# Fitting an antibody to the strands of a DUF6504 protein

An exposed β-strand poses a double chemical problem. Its backbone needs hydrogen-bond partners in precise positions, while its side chains may be greasy, polar or charged. Here an antibody Fv faces such a mixed surface on a bacterial DUF6504 domain-containing protein.

Target: MTFETIDEPIEVITYFDKKQMKPIRFRWRDRAYRVAAINGIWYDIKGRNREYHFHVATRESGSFELIYDSGDFVWKLGRVCLDD

Starting Fv: VH: QVQLLESGGKLVKPGGSLRLSCAASGFTFSSSDMIWIRQAPGKGLEWISYISSDGSKIIYADSLMGRFTISRDNAKNSLYLQMNSLRTEDTAVYYCARDGAKQTGNRYYYSDHNHWGQGTLVTVSS VL: DIVMTQSPLSLPVTPGEPASISCRSSQSLLNPFGFSVLEWYLQKPGQSPQLLIYLASYRKSGVPDRFSGSGSGTDFTLKISRVEAEDAGVYYCMQIYQYPHTFGGGTKVEIK

Every structure and every effect of an edit described here comes from computational prediction, not measurement.

H: and L: mark the binder's heavy and light chains, each numbered sequentially; unprefixed residues belong to the target. Each variant is compared with the parent sequence, the best design up to that point.

## Y to D at position H:110 and D to Y at position H:112

In CDR-H3, H:Y110 pairs backbones with I41 and rests against Y43, while H:D112 hydrogen-bonds to N39. Would swapping them disrupt predicted binding?

Result: Yes, severely, and no reliable pose emerges. Putting a charge beside Y43 or a bulky ring beside N39 could each be responsible.

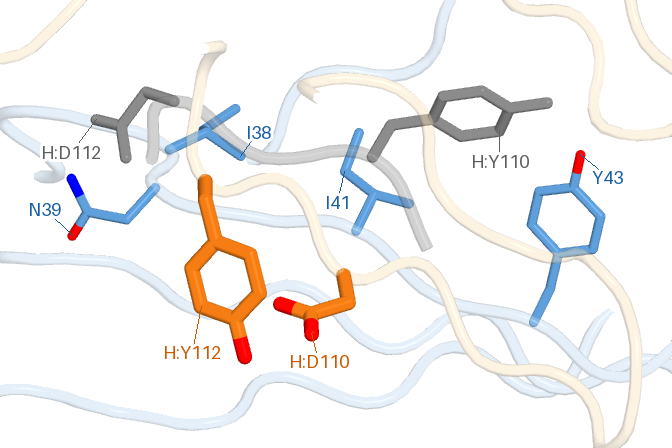
Y to D at H:110 and D to Y at H:112, overlaid on the parent pose near N39, I41 and Y43, with old side chains gray, new ones orange and target residues blue. Here and below, any dashes link polar atoms that lie close in one sampled model; the text counts only contacts that most of the models share.

## Y to W at position L:58

L:Y58, in CDR-L2, lies against Q20, K22, I38 and I41 and hydrogen-bonds to the M21 backbone. Does tryptophan strengthen or weaken the modelled complex?

Result: It weakens it greatly, leaving the pose uncertain. The larger ring may fit poorly, and it lacks tyrosine's hydroxyl.

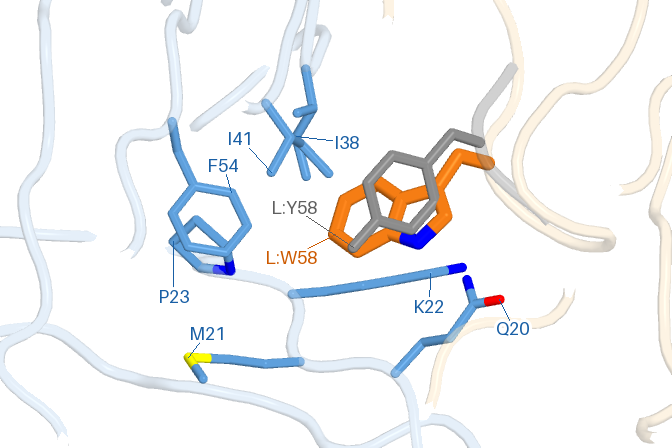
Y to W at L:58, overlaid near M21, K22 and I38.

## R to V at position H:107 and Y to K at position L:54

H:R107 touches W42, and framework residue L:Y54 hydrogen-bonds to the backbone of I38 and G40. Would these edits strengthen the predicted grip?

Result: No, it is far weaker, with no dependable pose. Valine may cover W42 less well, or flexible lysine may fail to replace a rigidly held hydroxyl.

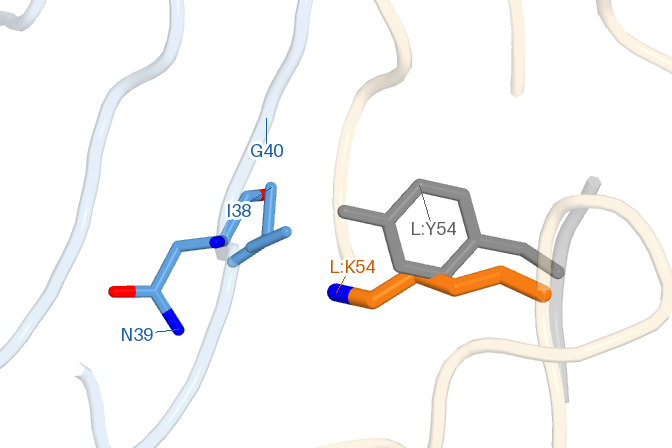
Y to K at L:54, overlaid near I38, N39 and G40.

## L to Q at position L:55

L:L55, in CDR-L2, hydrogen-bonds to Q20 through its backbone. Does glutamine give better predicted affinity than the parent sequence has?

Result: No, much poorer, and the binder is not placed convincingly. A backbone bond alone does not explain this; the position may need a nonpolar side chain.

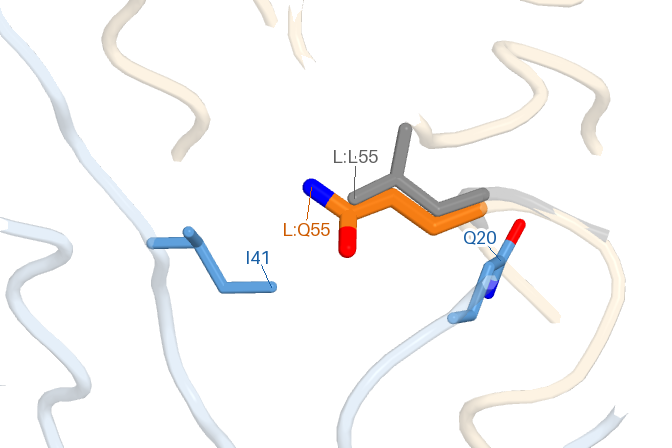
L to Q at L:55, overlaid near Q20 and I41.

## R to H at position H:107 and D to L at position H:112

H:R107 leans on W42, and H:D112 holds N39 with backbone and side-chain hydrogen bonds. Would this pair disrupt modelled binding?

Result: Yes, badly, with no trustworthy pose. Leucine's side chain cannot hydrogen-bond to N39, though the shorter histidine may also matter.

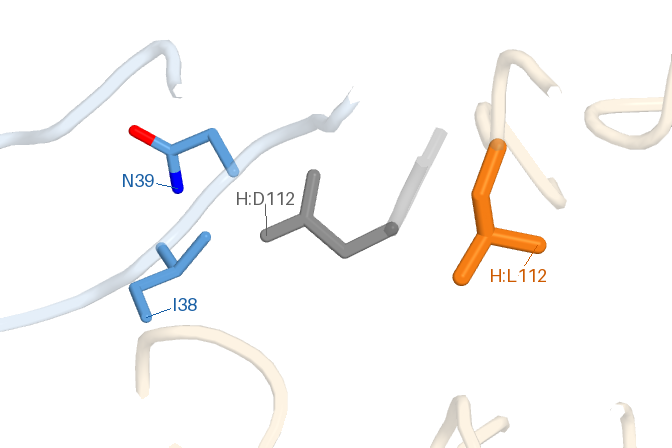
D to L at H:112, overlaid near I38 and N39.

## S to N at position L:36

L:S36, in CDR-L1, makes a backbone hydrogen bond with Q20. Does asparagine strengthen or weaken the predicted complex?

Result: It strengthens it greatly, and this variant becomes the parent sequence. L:N36 keeps the backbone bond and adds a side-chain bond to Q20, probably because its amide reaches farther than serine's hydroxyl. Elsewhere, H:Y110 gains contact with I41 and L:Y54 bonds to the N39 backbone, while L:S57 loses its Q20 bond and L:Y58 leaves I41.

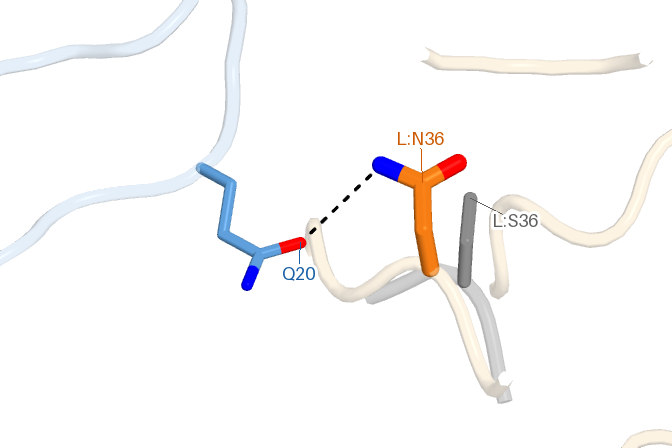
S to N at L:36, beside Q20.

## F to L at position L:33 and Y to P at position L:58

L:F33, in CDR-L1, sits against Y43, I45 and R50; L:Y58 contacts M21, K22 and I38. Would these replacements tighten the modelled grip?

Result: No, it loosens drastically, and the pose is unreliable. Two aromatic rings disappear together, and proline may also distort CDR-L2.

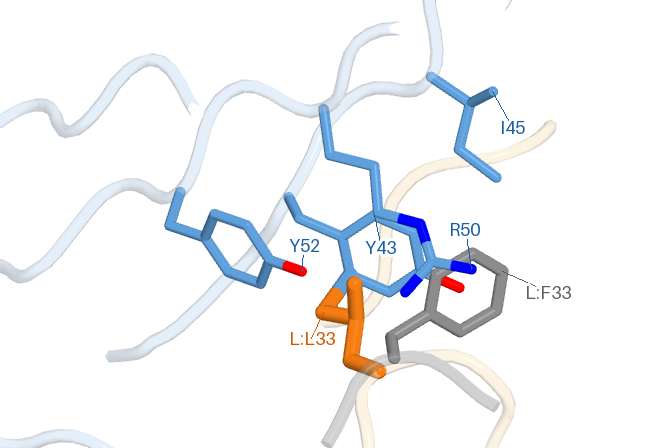
F to L at L:33, near Y43, I45 and R50.

## N to G at position H:106 and Y to N at position L:54

H:N106, in CDR-H3, pairs backbones with I45 and touches I45 and K46. L:Y54 bonds to the backbone from I38 to G40. Does this variant have better predicted affinity?

Result: No, far poorer, without a credible pose. Glycine may make the loop too flexible, or asparagine may fall short of tyrosine's reach.

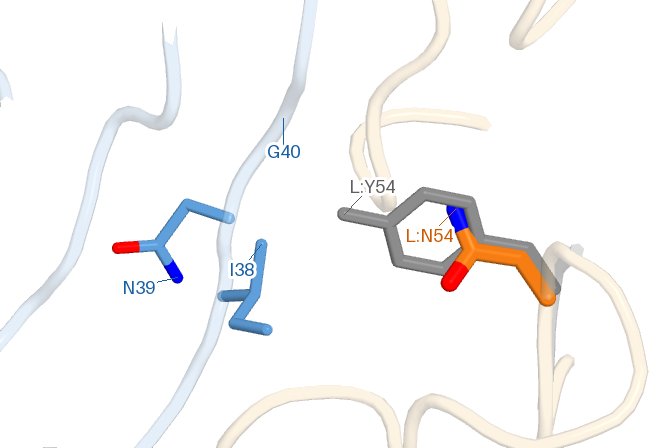
Y to N at L:54, overlaid near I38, N39 and G40.

## N to Q at position H:106

This edit lengthens the amide side chain lying against I45 and K46 by one carbon. Would it disrupt predicted binding?

Result: Yes, heavily. H:Q106 keeps the same contacts, so they do not explain the drop. Across the interface, L:N36 loses its side-chain bond to Q20 as L:S57 and L:Y58 regain contact with that residue, a shift that might contribute.

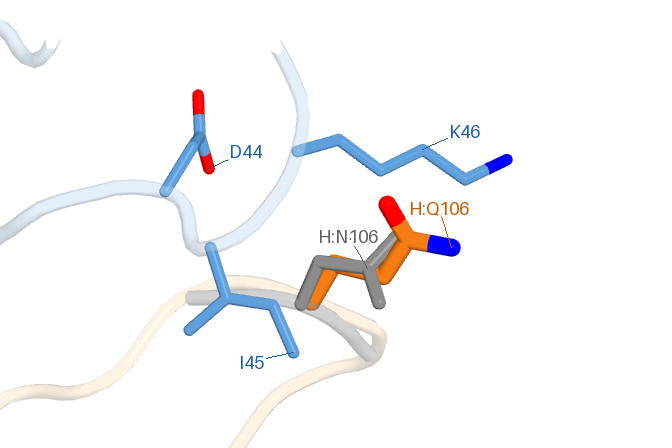
N to Q at H:106, beside D44, I45 and K46.

## N to D at position H:106 and Y to H at position L:54

H:N106 meets I45 and K46, while L:Y54 meets the backbone around N39. Do these edits strengthen or weaken the modelled complex?

Result: They weaken it sharply, and the pose is in doubt. Aspartate's charge may be unwelcome near D44 despite neighbouring K46, or histidine may be too short to replace tyrosine.

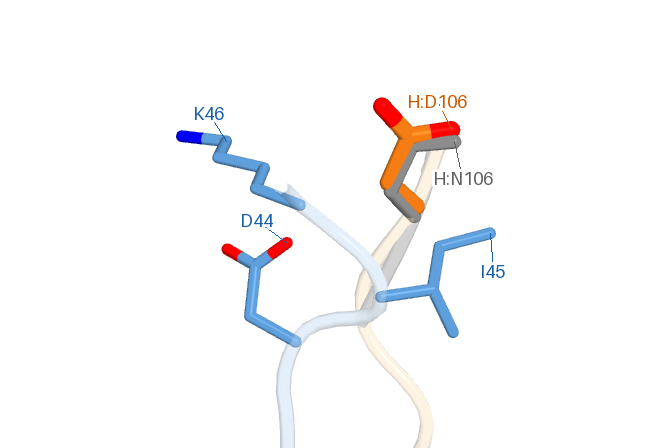
N to D at H:106, near D44, I45 and K46.

## S to D at position H:31 and N to E at position L:36

H:S31, in CDR-H1, has no consistent target contact; L:N36 bonds to Q20 through backbone and side chain. Would two acidic residues strengthen the predicted grip?

Result: No, it is weaker. H:D31 makes no consistent contact either, and L:E36 keeps only the backbone bond. H:Y110 also leaves I41, although L:P32, L:S57 and L:Y58 gain contacts. The lost amide bond is a plausible cause, but the edits are not separated.

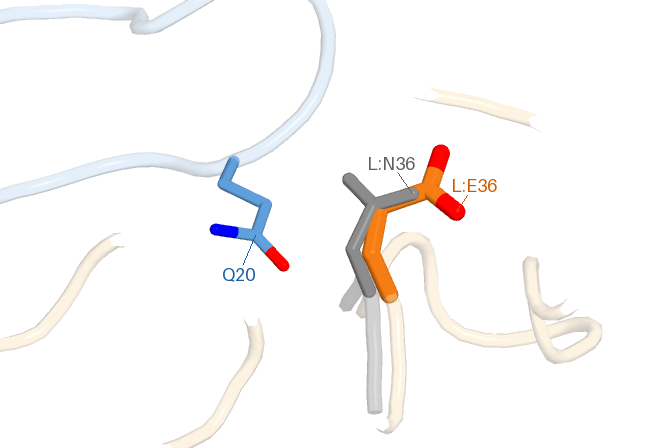
N to E at L:36, beside Q20.

## R to Y at position H:107 and Y to F at position L:58

In this parent, H:R107 touches W42 and forms a salt bridge with D44. L:Y58 bonds to the M21 backbone. Does this pair improve predicted affinity?

Result: No, it is much poorer, with an uncertain pose. Tyrosine cannot make the salt bridge and phenylalanine has no hydroxyl, so either loss could matter.

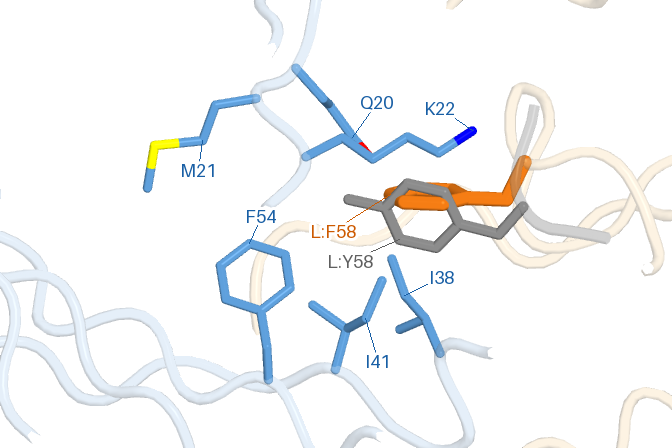
Y to F at L:58, near M21, K22 and I38.

## Y to V at position H:110 and Y to F at position L:58

H:Y110 covers I41 and Y43, while L:Y58 contacts M21, K22 and I38. Would replacing both tyrosines disrupt modelled binding?

Result: Yes, severely, leaving no reliable pose. The missing L:58 hydroxyl is again a suspect, but valine's smaller surface at H:110 could also be responsible.

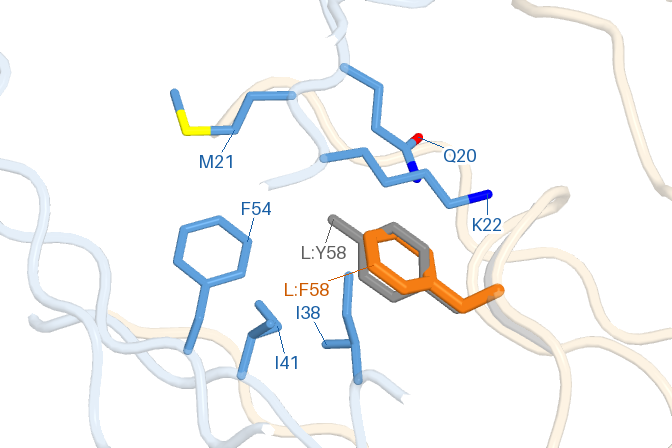
Y to F at L:58, overlaid near M21, K22 and I38.

## Y to V at position H:108 and S to L at position L:57

H:Y108, in CDR-H3, pairs backbones with Y43 and touches Y43 and I45. L:S57, in CDR-L2, has a backbone bond with K22. Do these edits strengthen or weaken the predicted complex?

Result: They strengthen it, and both carry forward. H:V108 gives up I45 but keeps both interactions with Y43. L:L57 trades the K22 bond for packing against D17 and Q20. L:G71 gains a backbone bond with D17, while H:R107 loses some packing on D44. Valine's preference for strands, leucine's added surface, or both may help.

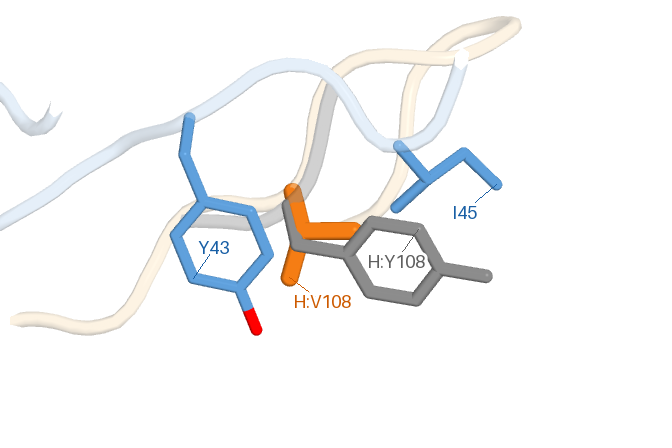
Y to V at H:108, beside Y43 and I45.

## F to Y at position L:33 and G to N at position L:34

L:F33 rests against Y43, I45 and R50 and has a backbone bond with Y52. L:G34 only grazes K19 and Q20. Would these edits strengthen the modelled grip?

Result: Yes, and the variant becomes the parent sequence. L:Y33 retains the packing and bonds to the I45 backbone, though the Y52 bond goes. L:N34 settles against K19. The added hydroxyl and the added side chain could each contribute.

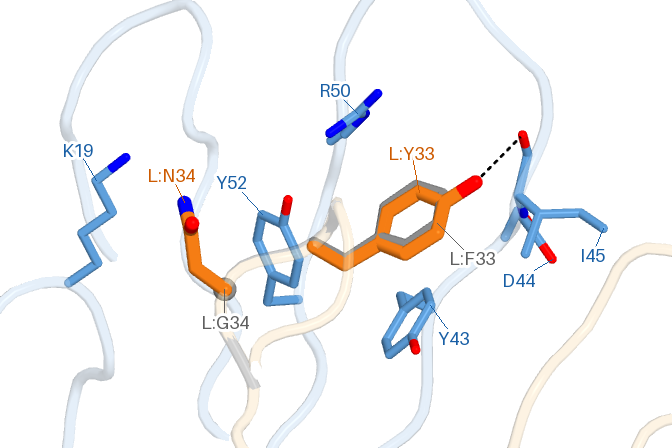
F to Y at L:33 and G to N at L:34, near K19, Y43, I45 and R50.

## L to K at position L:55

L:L55 now touches I41 as well as bonding to Q20 through its backbone. Does lysine give better predicted affinity?

Result: No, far poorer, and no convincing pose emerges. As with glutamine, a polar tip probably suits the neighbourhood of I41 badly.

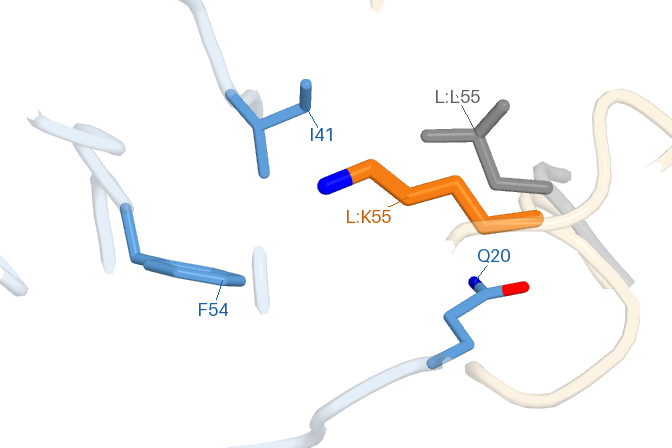
L to K at L:55, overlaid near Q20, I41 and F54.

## What this target wants

The best design carries H:V108, L:Y33, L:N34, L:N36 and L:L57. Its predicted binding is far better than the start's, and its interface is modelled with confidence.

Final Fv: VH: QVQLLESGGKLVKPGGSLRLSCAASGFTFSSSDMIWIRQAPGKGLEWISYISSDGSKIIYADSLMGRFTISRDNAKNSLYLQMNSLRTEDTAVYYCARDGAKQTGNRVYYSDHNHWGQGTLVTVSS VL: DIVMTQSPLSLPVTPGEPASISCRSSQSLLNPYNFNVLEWYLQKPGQSPQLLIYLALYRKSGVPDRFSGSGSGTDFTLKISRVEAEDAGVYYCMQIYQYPHTFGGGTKVEIK

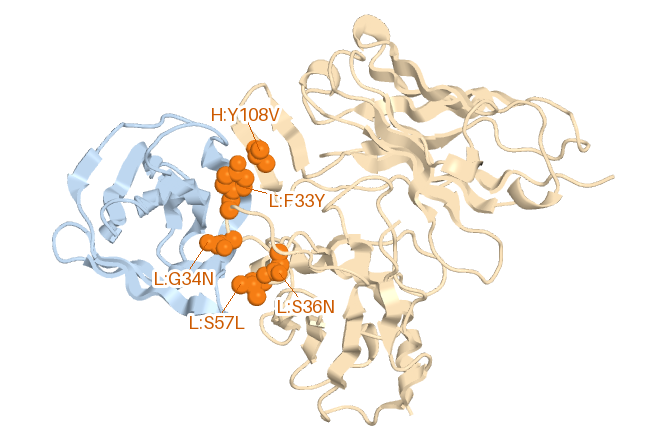
The whole final complex, with the target pale blue, the binder pale orange and side chains that differ from the start as orange spheres.

The predictions favor a CDR-H3 that runs along the target strand, with H:106, H:108, H:110 and H:112 pairing backbones with I45, Y43, I41 and N39. H:106 does best as asparagine, and even glutamine is costly. H:108 can be valine. H:R107 beside W42 and D44, H:Y110 over I41 and Y43, and H:D112 at N39 look worth keeping, though they change only in paired edits.

On the light chain, the predictions favor asparagine at L:36 for Q20, the only gain traced to a single edit, and leucine at L:55 beside I41. They favor tyrosines at L:33, L:54 and L:58, where hydroxyls can reach target backbone. L:N34 against K19 and L:L57 against D17 and Q20 each arrive with a partner edit, so their own value is uncertain.

Avoid polar or charged side chains at L:55 and tryptophan at L:58, and be wary of edits that remove a side-chain hydrogen bond to Q20, N39 or the target's backbone.